Antibody Fv design against a Micrococcaceae DUF1918 protein

The binder, an antibody Fv, covers a surface of strands and loops on a DUF1918 domain-containing protein from Micrococcaceae. The strands present a hydrophobic patch, while the loops offer aspartates, histidines and a serine.

Target sequence: MPVDKNTVVHSCHELTAGDEIVARSMGSLVHRGRVAERVPDHGLFWIMDELSGGRRLLDMSDLEIVRVPSAAIPANTNTEQTAD

Starting design: VH: QVQLQQSDAELVKPGASVKISCKASGYDFPRSYMHWAKQKPEQGLEWIGYINARNLNTKYNEKFKGKATLTADKSSSTAYMQLNSLTSEDSAVYFCKRGALSHWGQGTTLTVSS VL: DIQMTQSPASLSVSVGETVTITCRASENIGDVLAWYQQKQGKSPQLLVYAASTLADGVPSRFSGSGSGTQYSLKINSLQSEDFGSYYCQHPYSIPATFGGGTRLEIK

In silico complex, binder last:
């Protein structure tokens, strides 16, 4: 079965609540989570941060936002997964 | 290391236009929204609008539609704000800022005097 | 448009005192509220975002609180470098309205 590709997000209008995203700064993953609720496009949106378990407000201007397939777990989680 | 360098102060006559520049460095300019704000001494800060530097989409505070025009040049990493039909009410310090919450430029003082 | 009513407009206090500045939104803004500090002749600097999250490098004597339409910035044990102007903002809506500001002056 084909898997959806990662998509770089350029504005908040491209995000929908429930979308899985990773955020990168300077090429490094710094946040991961699920978009919590839709918001007006000022470059800000909420995620439920996978690592902290709480809400985090992200500024898209500071970060590269990539929408990822919801079934995939990025390698940068602390959850050990021996070879999928 | 993010820097926003705004153009120098301007002294202009009523009815003129000016174009304020905001040159960005230390980040990937097209990835960011550039916001602009106006500050008069006794009236505080007003949000003018933003430009998405990647796709050039803009949003404006209704009060500034027709007064302000936001543009950006990816090749020079520079955002611009043009102010038209200047009056004394446009005398203020104008700031650019990276993103909704991030870094501010140093400000550009505009004085409109007859 | 969302209106942001900030109070007090000015406040004269001494070093070591605790101050509270309030910001009321004309409608529920869902905790999307920022606080900025601006020293004379300088650009504003972010203190708090998301109502209660301190920006990096901001001293712990600053704290933000509130929800819905009512928000506060508290400064415990005021230091000499804390004098200046303070602004709230709801950065989400069009327009992204600022509060009217609070000038914090030394008594």
């Amino acid at each position: 079965m084909p898997v959806d590709k990662n998509t770089v997000v350029h504005s908040c209008h491209e995000l929908t609540a429930g979308d899985e995203i990773v955020a990168r700064s300077m090429g490094s993953l710094v946040h991961r989570g699920r978009v919590a609720e839709r918001v007006p496009d000022h470059g800000l949106f909420w995620i439920m941060d996978e690592l902290s378990g709480g809400r985090r407000l992200l500024d898209m201007s500071d970060l590269e936002i990539v929408r990822v397939p919801s079934a995939a777990i990025p390698a940068n989680t602390n959850t050990e997964q021996t070879a999928d | 290391q993010v820097q926003l360098q705004q153009s120098d102060a301007e002294l202009v006559k009523p009815g003129a236009s000016v174009k304020i520049s905001c040159k960005a460095s230390g980040y990937d300019f097209p990835r960011s929204y550039m916001h602009w704000a106006k500050q008069k001494p006794e009236q505080g800060l007003e949000w003018i609008g933003y430009i998405n530097a990647r796709n050039l989409n803009t949003k404006y505070n209704e009060k500034f539609k027709g007064k302000a025009t936001l543009t950006a040049d990816k090749s020079s990493s520079t955002a611009y704000m043009q102010l038209n039909s200047l009056t004394s009410e446009d005398s203020a310090v104008y700031f650019c800022k990276r993103g909704a919450l991030s870094h501010w430029g140093q400000g550009t003082t505009l004085t409109v005097s007859s | 448009d969302i209106q942001m009513t900030q109070s007090p407009a000015s406040l004269s206090v001494s070093v070591g005192e605790t101050v509270t500045i309030t910001c009321r939104a004309s409608e529920n803004i869902g905790d999307v509220l920022a606080w900025y500090q601006q020293k004379q002749g300088k650009s504003p600097q972010l203190l708090v975002y998301a109502a209660s999250t301190l920006a990096d490098g901001v001293p712990s004597r600053f704290s933000g609180s509130g929800s819905g339409t009512q928000y506060s910035l508290k400064i415990n044990s005021l230091q000499s470098e804390d004098f200046g102007s303070y602004y709230c903002q709801h950065p989400y809506s069009i327009p992204a309205t600022f509060g009217g500001g609070t000038r914090l002056e030394i008594k």

All structures and effects on binding are computed rather than measured, and may be mistaken. Numbering is sequential along each chain. Binder residues are labelled heavy or light, and unlabelled residues belong to the target. Each variant is compared with its parent, the best design so far.

The first variant is heavy Y50->N + G99->R + L101->N. Heavy Y50 hydrogen-bonds to the D41 backbone, heavy G99 grazes D59 and S61, and heavy L101 rests on L44. Predicted binding is weaker, and the variant cannot be placed reliably. Losing two large packing side chains may contribute.

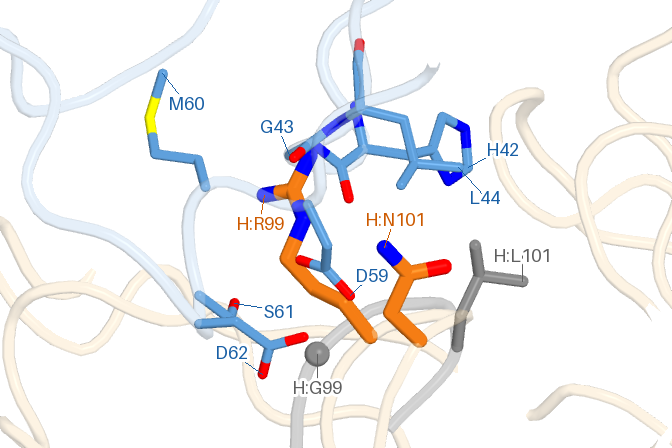
Heavy G99->R + L101->N overlaid on the parent's pose near L44 and D59, with old side chains gray, new ones orange and target residues blue. Each close-up shows one of several predicted models, with close polar atoms joined by dashes; the text follows the consensus of the predictions, so the two can differ.

Heavy Y33->S + N52->T with light S93->A replaces a tyrosine that hydrogen-bonds to D41 and covers H42 and G43, plus two residues with marginal contact. The modelled interface deteriorates. The new contacts are uncertain, but serine is probably too short to cover that loop.

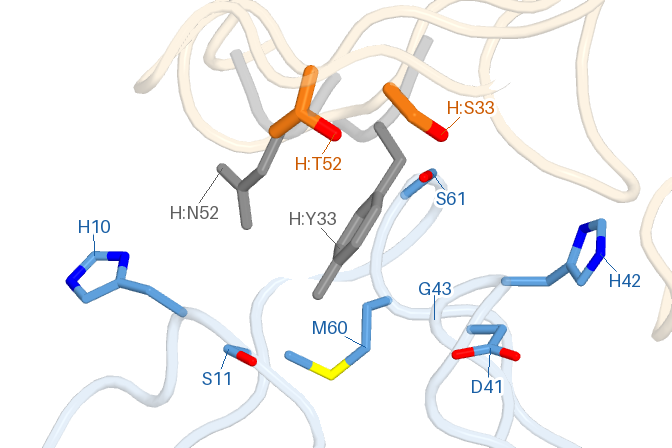
Heavy Y33->S + N52->T beside H10, D41 and H42.

In heavy S32->Q + A100->N + L101->R, the old serine bonds to the S61 backbone, while the other two touch L44. The combination is predicted to weaken binding. No dependable pose emerges, though polar groups plausibly suit L44 poorly.

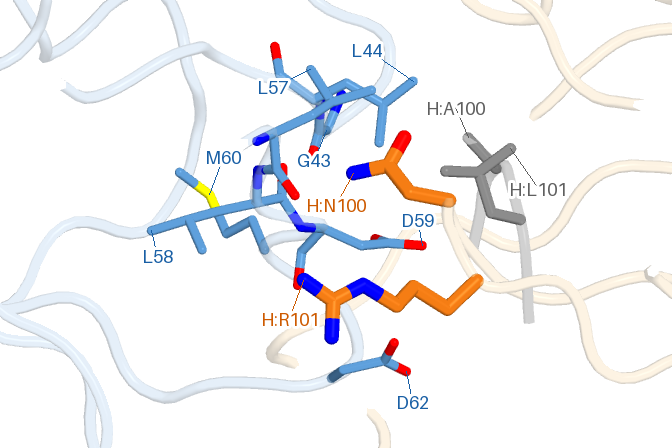
Heavy A100->N + L101->R on the parent's pose, near L44 and D59.

Heavy R31->G + Y50->K removes an arginine lying against E64 and a ring touching D41 and H42. It is predicted to destabilize the complex, perhaps through lost packing, although the geometry is unresolved.

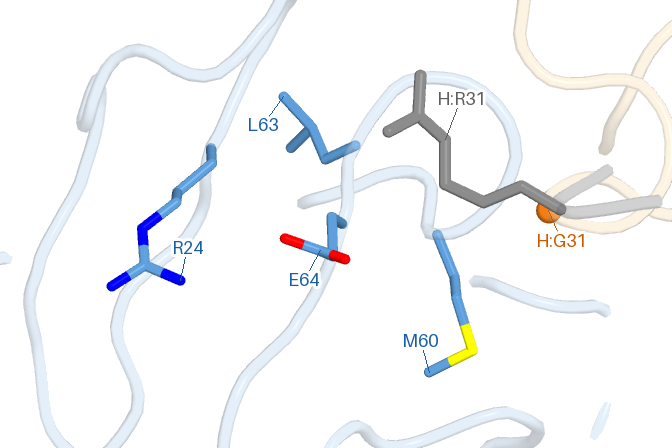
Heavy R31->G on the parent's pose, near E64.

Heavy S32->L + G99->I with light Y49->H enlarges two residues beside S61 and changes a framework ring that meets L57. Predicted binding weakens. Crowding near S61 is possible, but there is no trustworthy pose to show it.

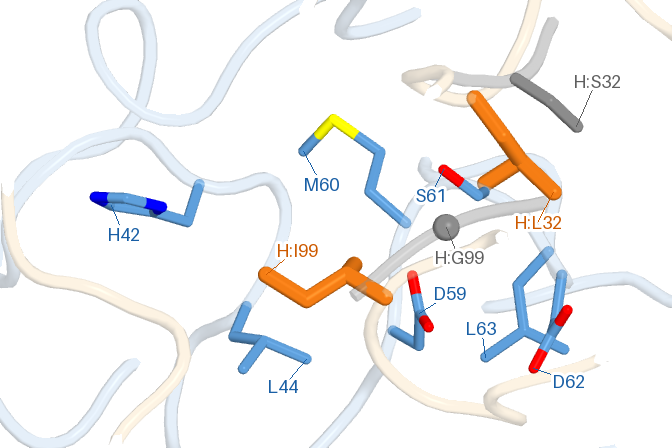
Heavy S32->L + G99->I on the parent's pose, near D59 and S61.

Heavy Y33->F with light Y92->W exchanges two tyrosines, which hydrogen-bond to D41 and the L44 backbone respectively. The pair is predicted to be tolerated, without gain, and is not kept. Both bonds disappear, but heavy F33 still contacts D41 and H42, and light W92 meets L44 and W46. Aromatic packing may compensate.

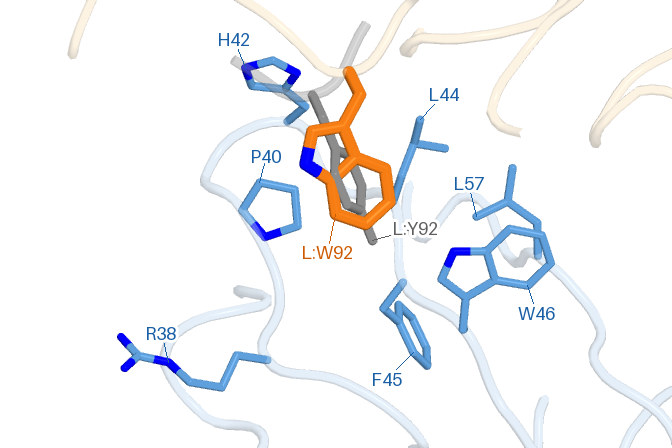
Light Y92->W beside H42, L44 and W46.

Heavy G99->D with light Y92->L alters the glycine near D59 and the tyrosine lying on V39 and L44. This is predicted to be damaging, so the starting design remains the parent. The pose is uncertain, but an aspartate could be crowded or repelled near D59 and D62.

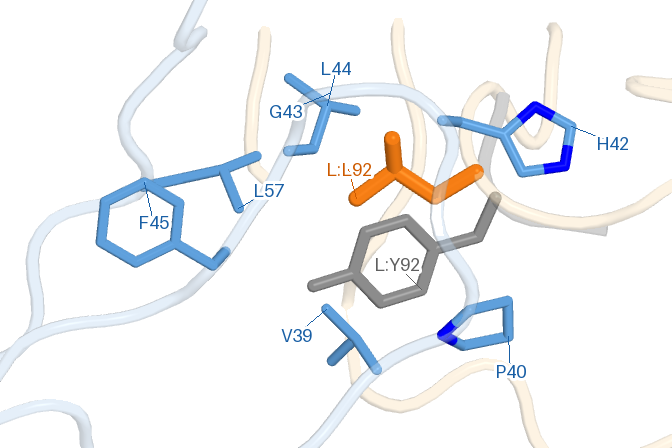
Light Y92->L on the parent's pose, near V39 and L44.

Heavy S32->A + R54->Y with light S93->T replaces hydrogen-bond partners of S61 and H10, along with a serine that skims H42. Predicted binding is much stronger, and this becomes the parent. Heavy A32 fits against S61, heavy Y54 lies on H10, and the light T93 backbone bonds to H42 in place of light Y92. Light D31 also gains contact with W46, and light I94 with D41. Ring packing on histidine and a resettled light-chain loop may both help, but no substitution can be credited alone.

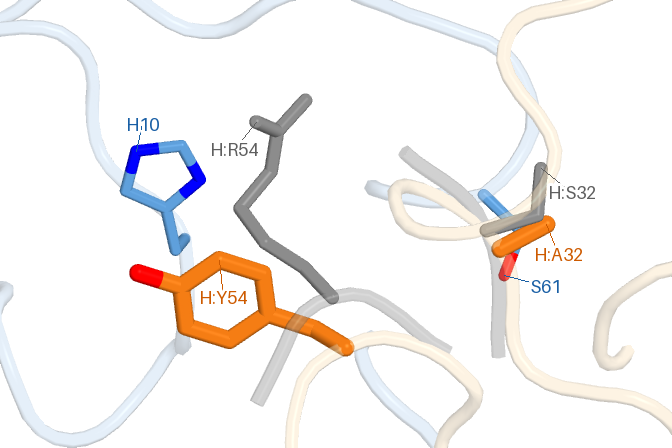
Heavy S32->A + R54->Y beside S61 and H10.

Heavy A32->T + G99->F with light T93->L adds bulk at two positions beside S61 and one bonded to H42. The modelled interface worsens. Heavy F99 reaches D59 and D62, but heavy Y33 loses its H42 contact and its backbone bond to S61, suggesting that the bulk displaces neighbours.

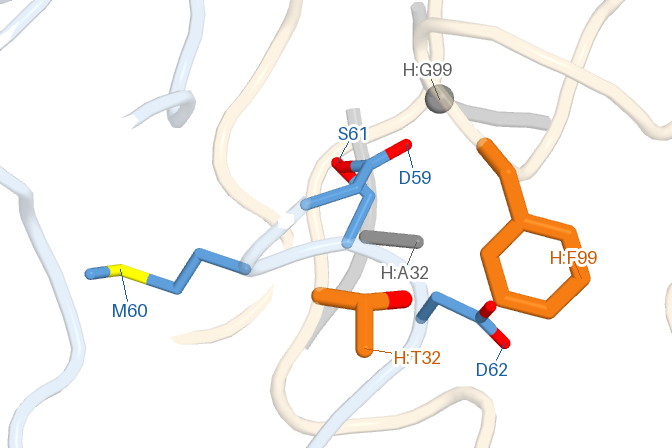
Heavy A32->T + G99->F near D59, S61 and D62.

Heavy A100->M + L101->I changes two residues that touch L44 and bond to D59 through their backbones. Predicted binding is essentially unchanged, and the parent stays. Both backbone bonds survive, methionine adds contact with H42, and isoleucine trades L44 for D59. Hydrophobic swaps seem acceptable while those bonds hold.

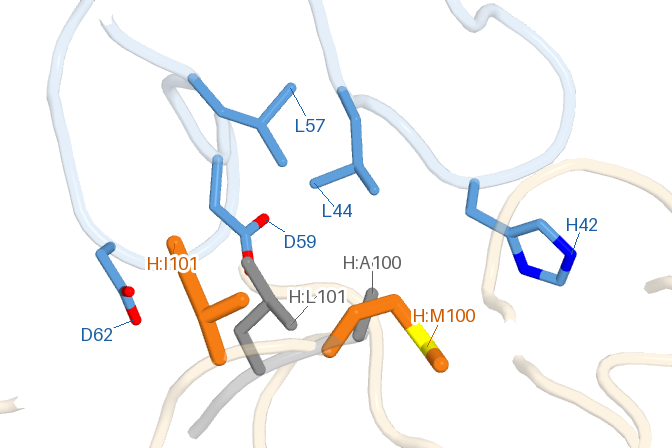
Heavy A100->M + L101->I near H42, L44 and D59.

Heavy R31->S + S102->K with light T93->N affects, in order, a salt bridge to E64 in this parent, a glancing contact with D62 and a backbone bond to H42. The variant is predicted to destabilize the complex greatly. Losing the salt bridge may matter, but without a reliable pose the size of the effect is unexplained.

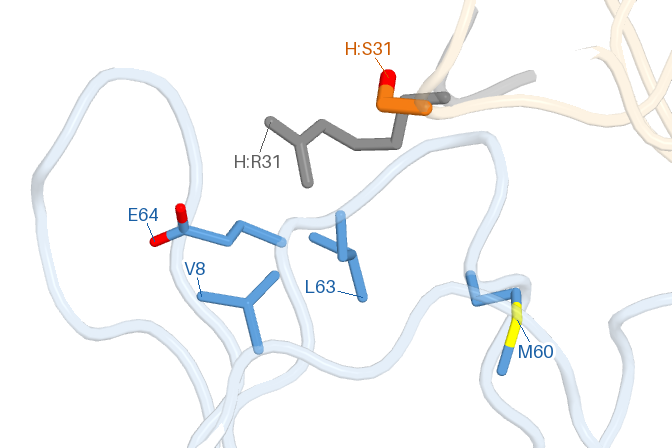
Heavy R31->S near M60, L63 and E64.

Light P91->W + Y92->L replaces a proline against H42 and L44 and a tyrosine that now only brushes the target. The modelled interface improves, and both substitutions carry forward. Light W91 contacts the same two residues, light L92 stays peripheral, and heavy L101 gains packing with D59. The larger ring may fill the space better, offsetting lost heavy Y50 packing and a lost salt bridge from light D31 to R55.

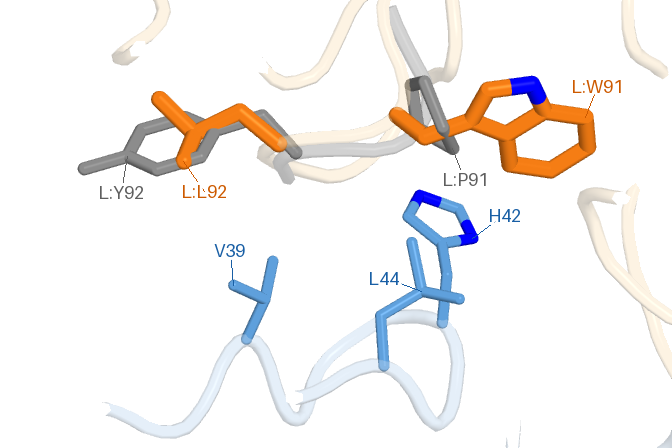
Light P91->W + Y92->L beside V39, H42 and L44.

Heavy A100->P + L101->A with light V32->I changes both backbone partners of D59 and a valine touching V39 and W46. Binding is predicted to be weaker. Light I32 additionally reaches L57, but both D59 bonds vanish, as does the salt bridge from heavy R98 to D62. Proline lacks a backbone NH and may also distort the loop.

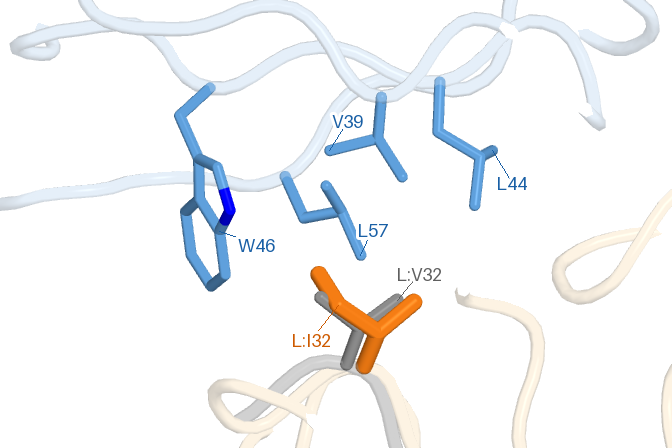
Light V32->I among V39, W46 and L57.

Heavy A32->S with light W91->A + L92->Y swaps the alanine on S61, the tryptophan on H42 and L44, and the peripheral leucine. The set is predicted to be damaging. Light A91 retains H42 but not L44, while the restored serine and tyrosine add no contacts, consistent with a need to cover L44.

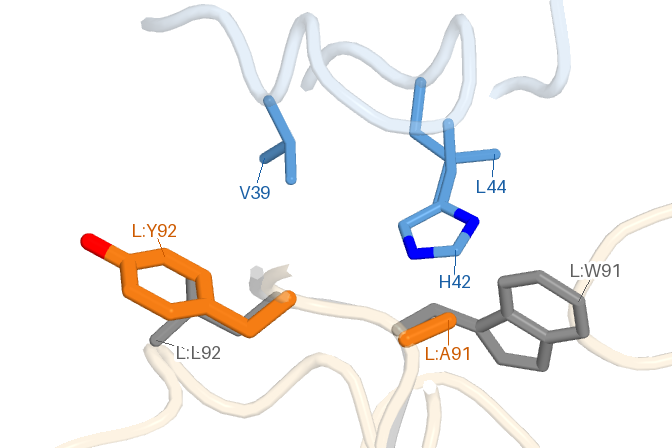
Light W91->A + L92->Y near V39, H42 and L44.

Heavy P30->S + Y33->R with light L33->I changes the tyrosine over H42 and G43 and two residues without steady target contact. It is predicted to be advantageous and becomes the parent. Heavy R33 keeps the H42 contact and S61 backbone bond, and takes over from heavy Y50 in bonding to the D41 backbone. Light A96 also meets H42. A long, positive side chain plausibly suits this acidic loop, though the other substitutions may contribute.

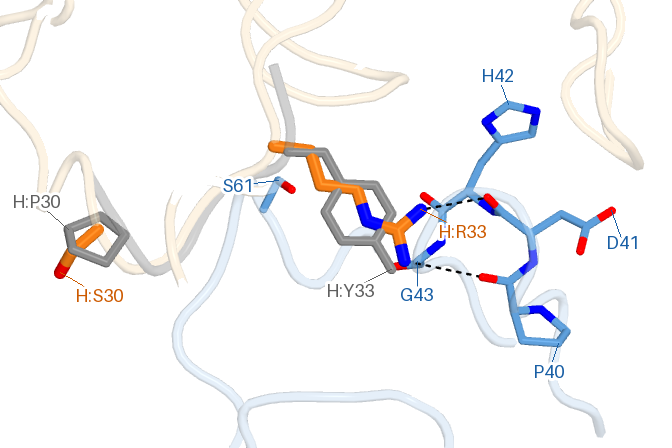
Heavy P30->S + Y33->R, shown with D41, H42 and S61.

Heavy S102->R with light G30->R + Y49->F replaces a serine hydrogen-bonded to D62 and two residues at the fringe of the strands. Predicted binding is about the same, so the parent is retained. Heavy R102 forms a salt bridge with D62 and light R30 with E37, but heavy R98 loses its own bridge and heavy L101 leaves L44 and L57. The gains and losses apparently cancel.

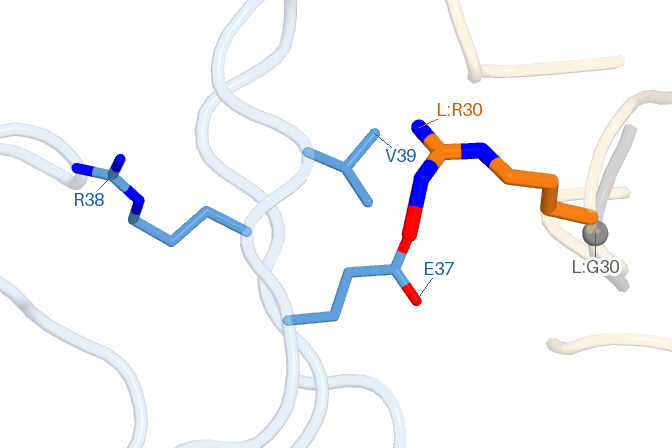
Light G30->R near E37, R38 and V39.

The best design overall carries heavy P30->S + S32->A + Y33->R + R54->Y and light L33->I + P91->W + Y92->L + S93->T. Its interface is confidently modelled, and its predicted binding is much stronger than the starting design's.

Final design: VH: QVQLQQSDAELVKPGASVKISCKASGYDFSRARMHWAKQKPEQGLEWIGYINAYNLNTKYNEKFKGKATLTADKSSSTAYMQLNSLTSEDSAVYFCKRGALSHWGQGTTLTVSS VL: DIQMTQSPASLSVSVGETVTITCRASENIGDVIAWYQQKQGKSPQLLVYAASTLADGVPSRFSGSGSGTQYSLKINSLQSEDFGSYYCQHWLTIPATFGGGTRLEIK

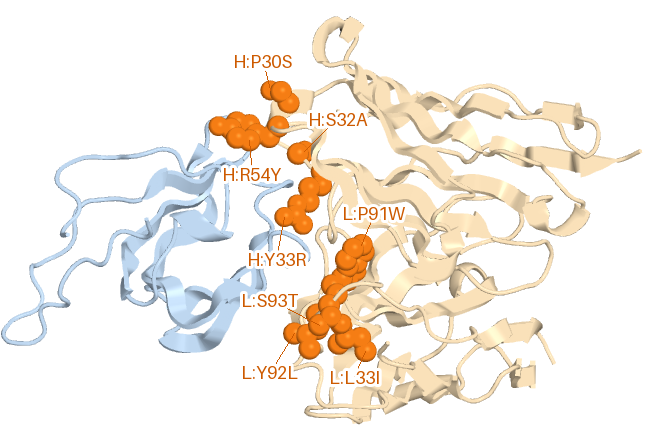
The final complex, with the target pale blue, the binder pale orange and substituted side chains as orange spheres.

The predictions favor a binder that surrounds H42, covers the hydrophobic strands and anchors the loop from D59 to D62. Around H42, that means arginine at heavy 33, tryptophan at light 91 and a backbone bond from light 93. Nonpolar side chains at heavy 100 and 101 and light 32 and 50 cover V39, L44, W46 and L57. The acidic loop takes backbone bonds from heavy 100 and 101, a salt bridge from heavy R98 and a small alanine at heavy 32. Heavy Y54 meets H10, and heavy R31 meets E64.

Because substitutions come in groups, these individual preferences are inferences. The predictions argue against replacing heavy G99, enlarging heavy 32, shortening heavy R31 or light W91, and placing proline or polar side chains at heavy 100 and 101.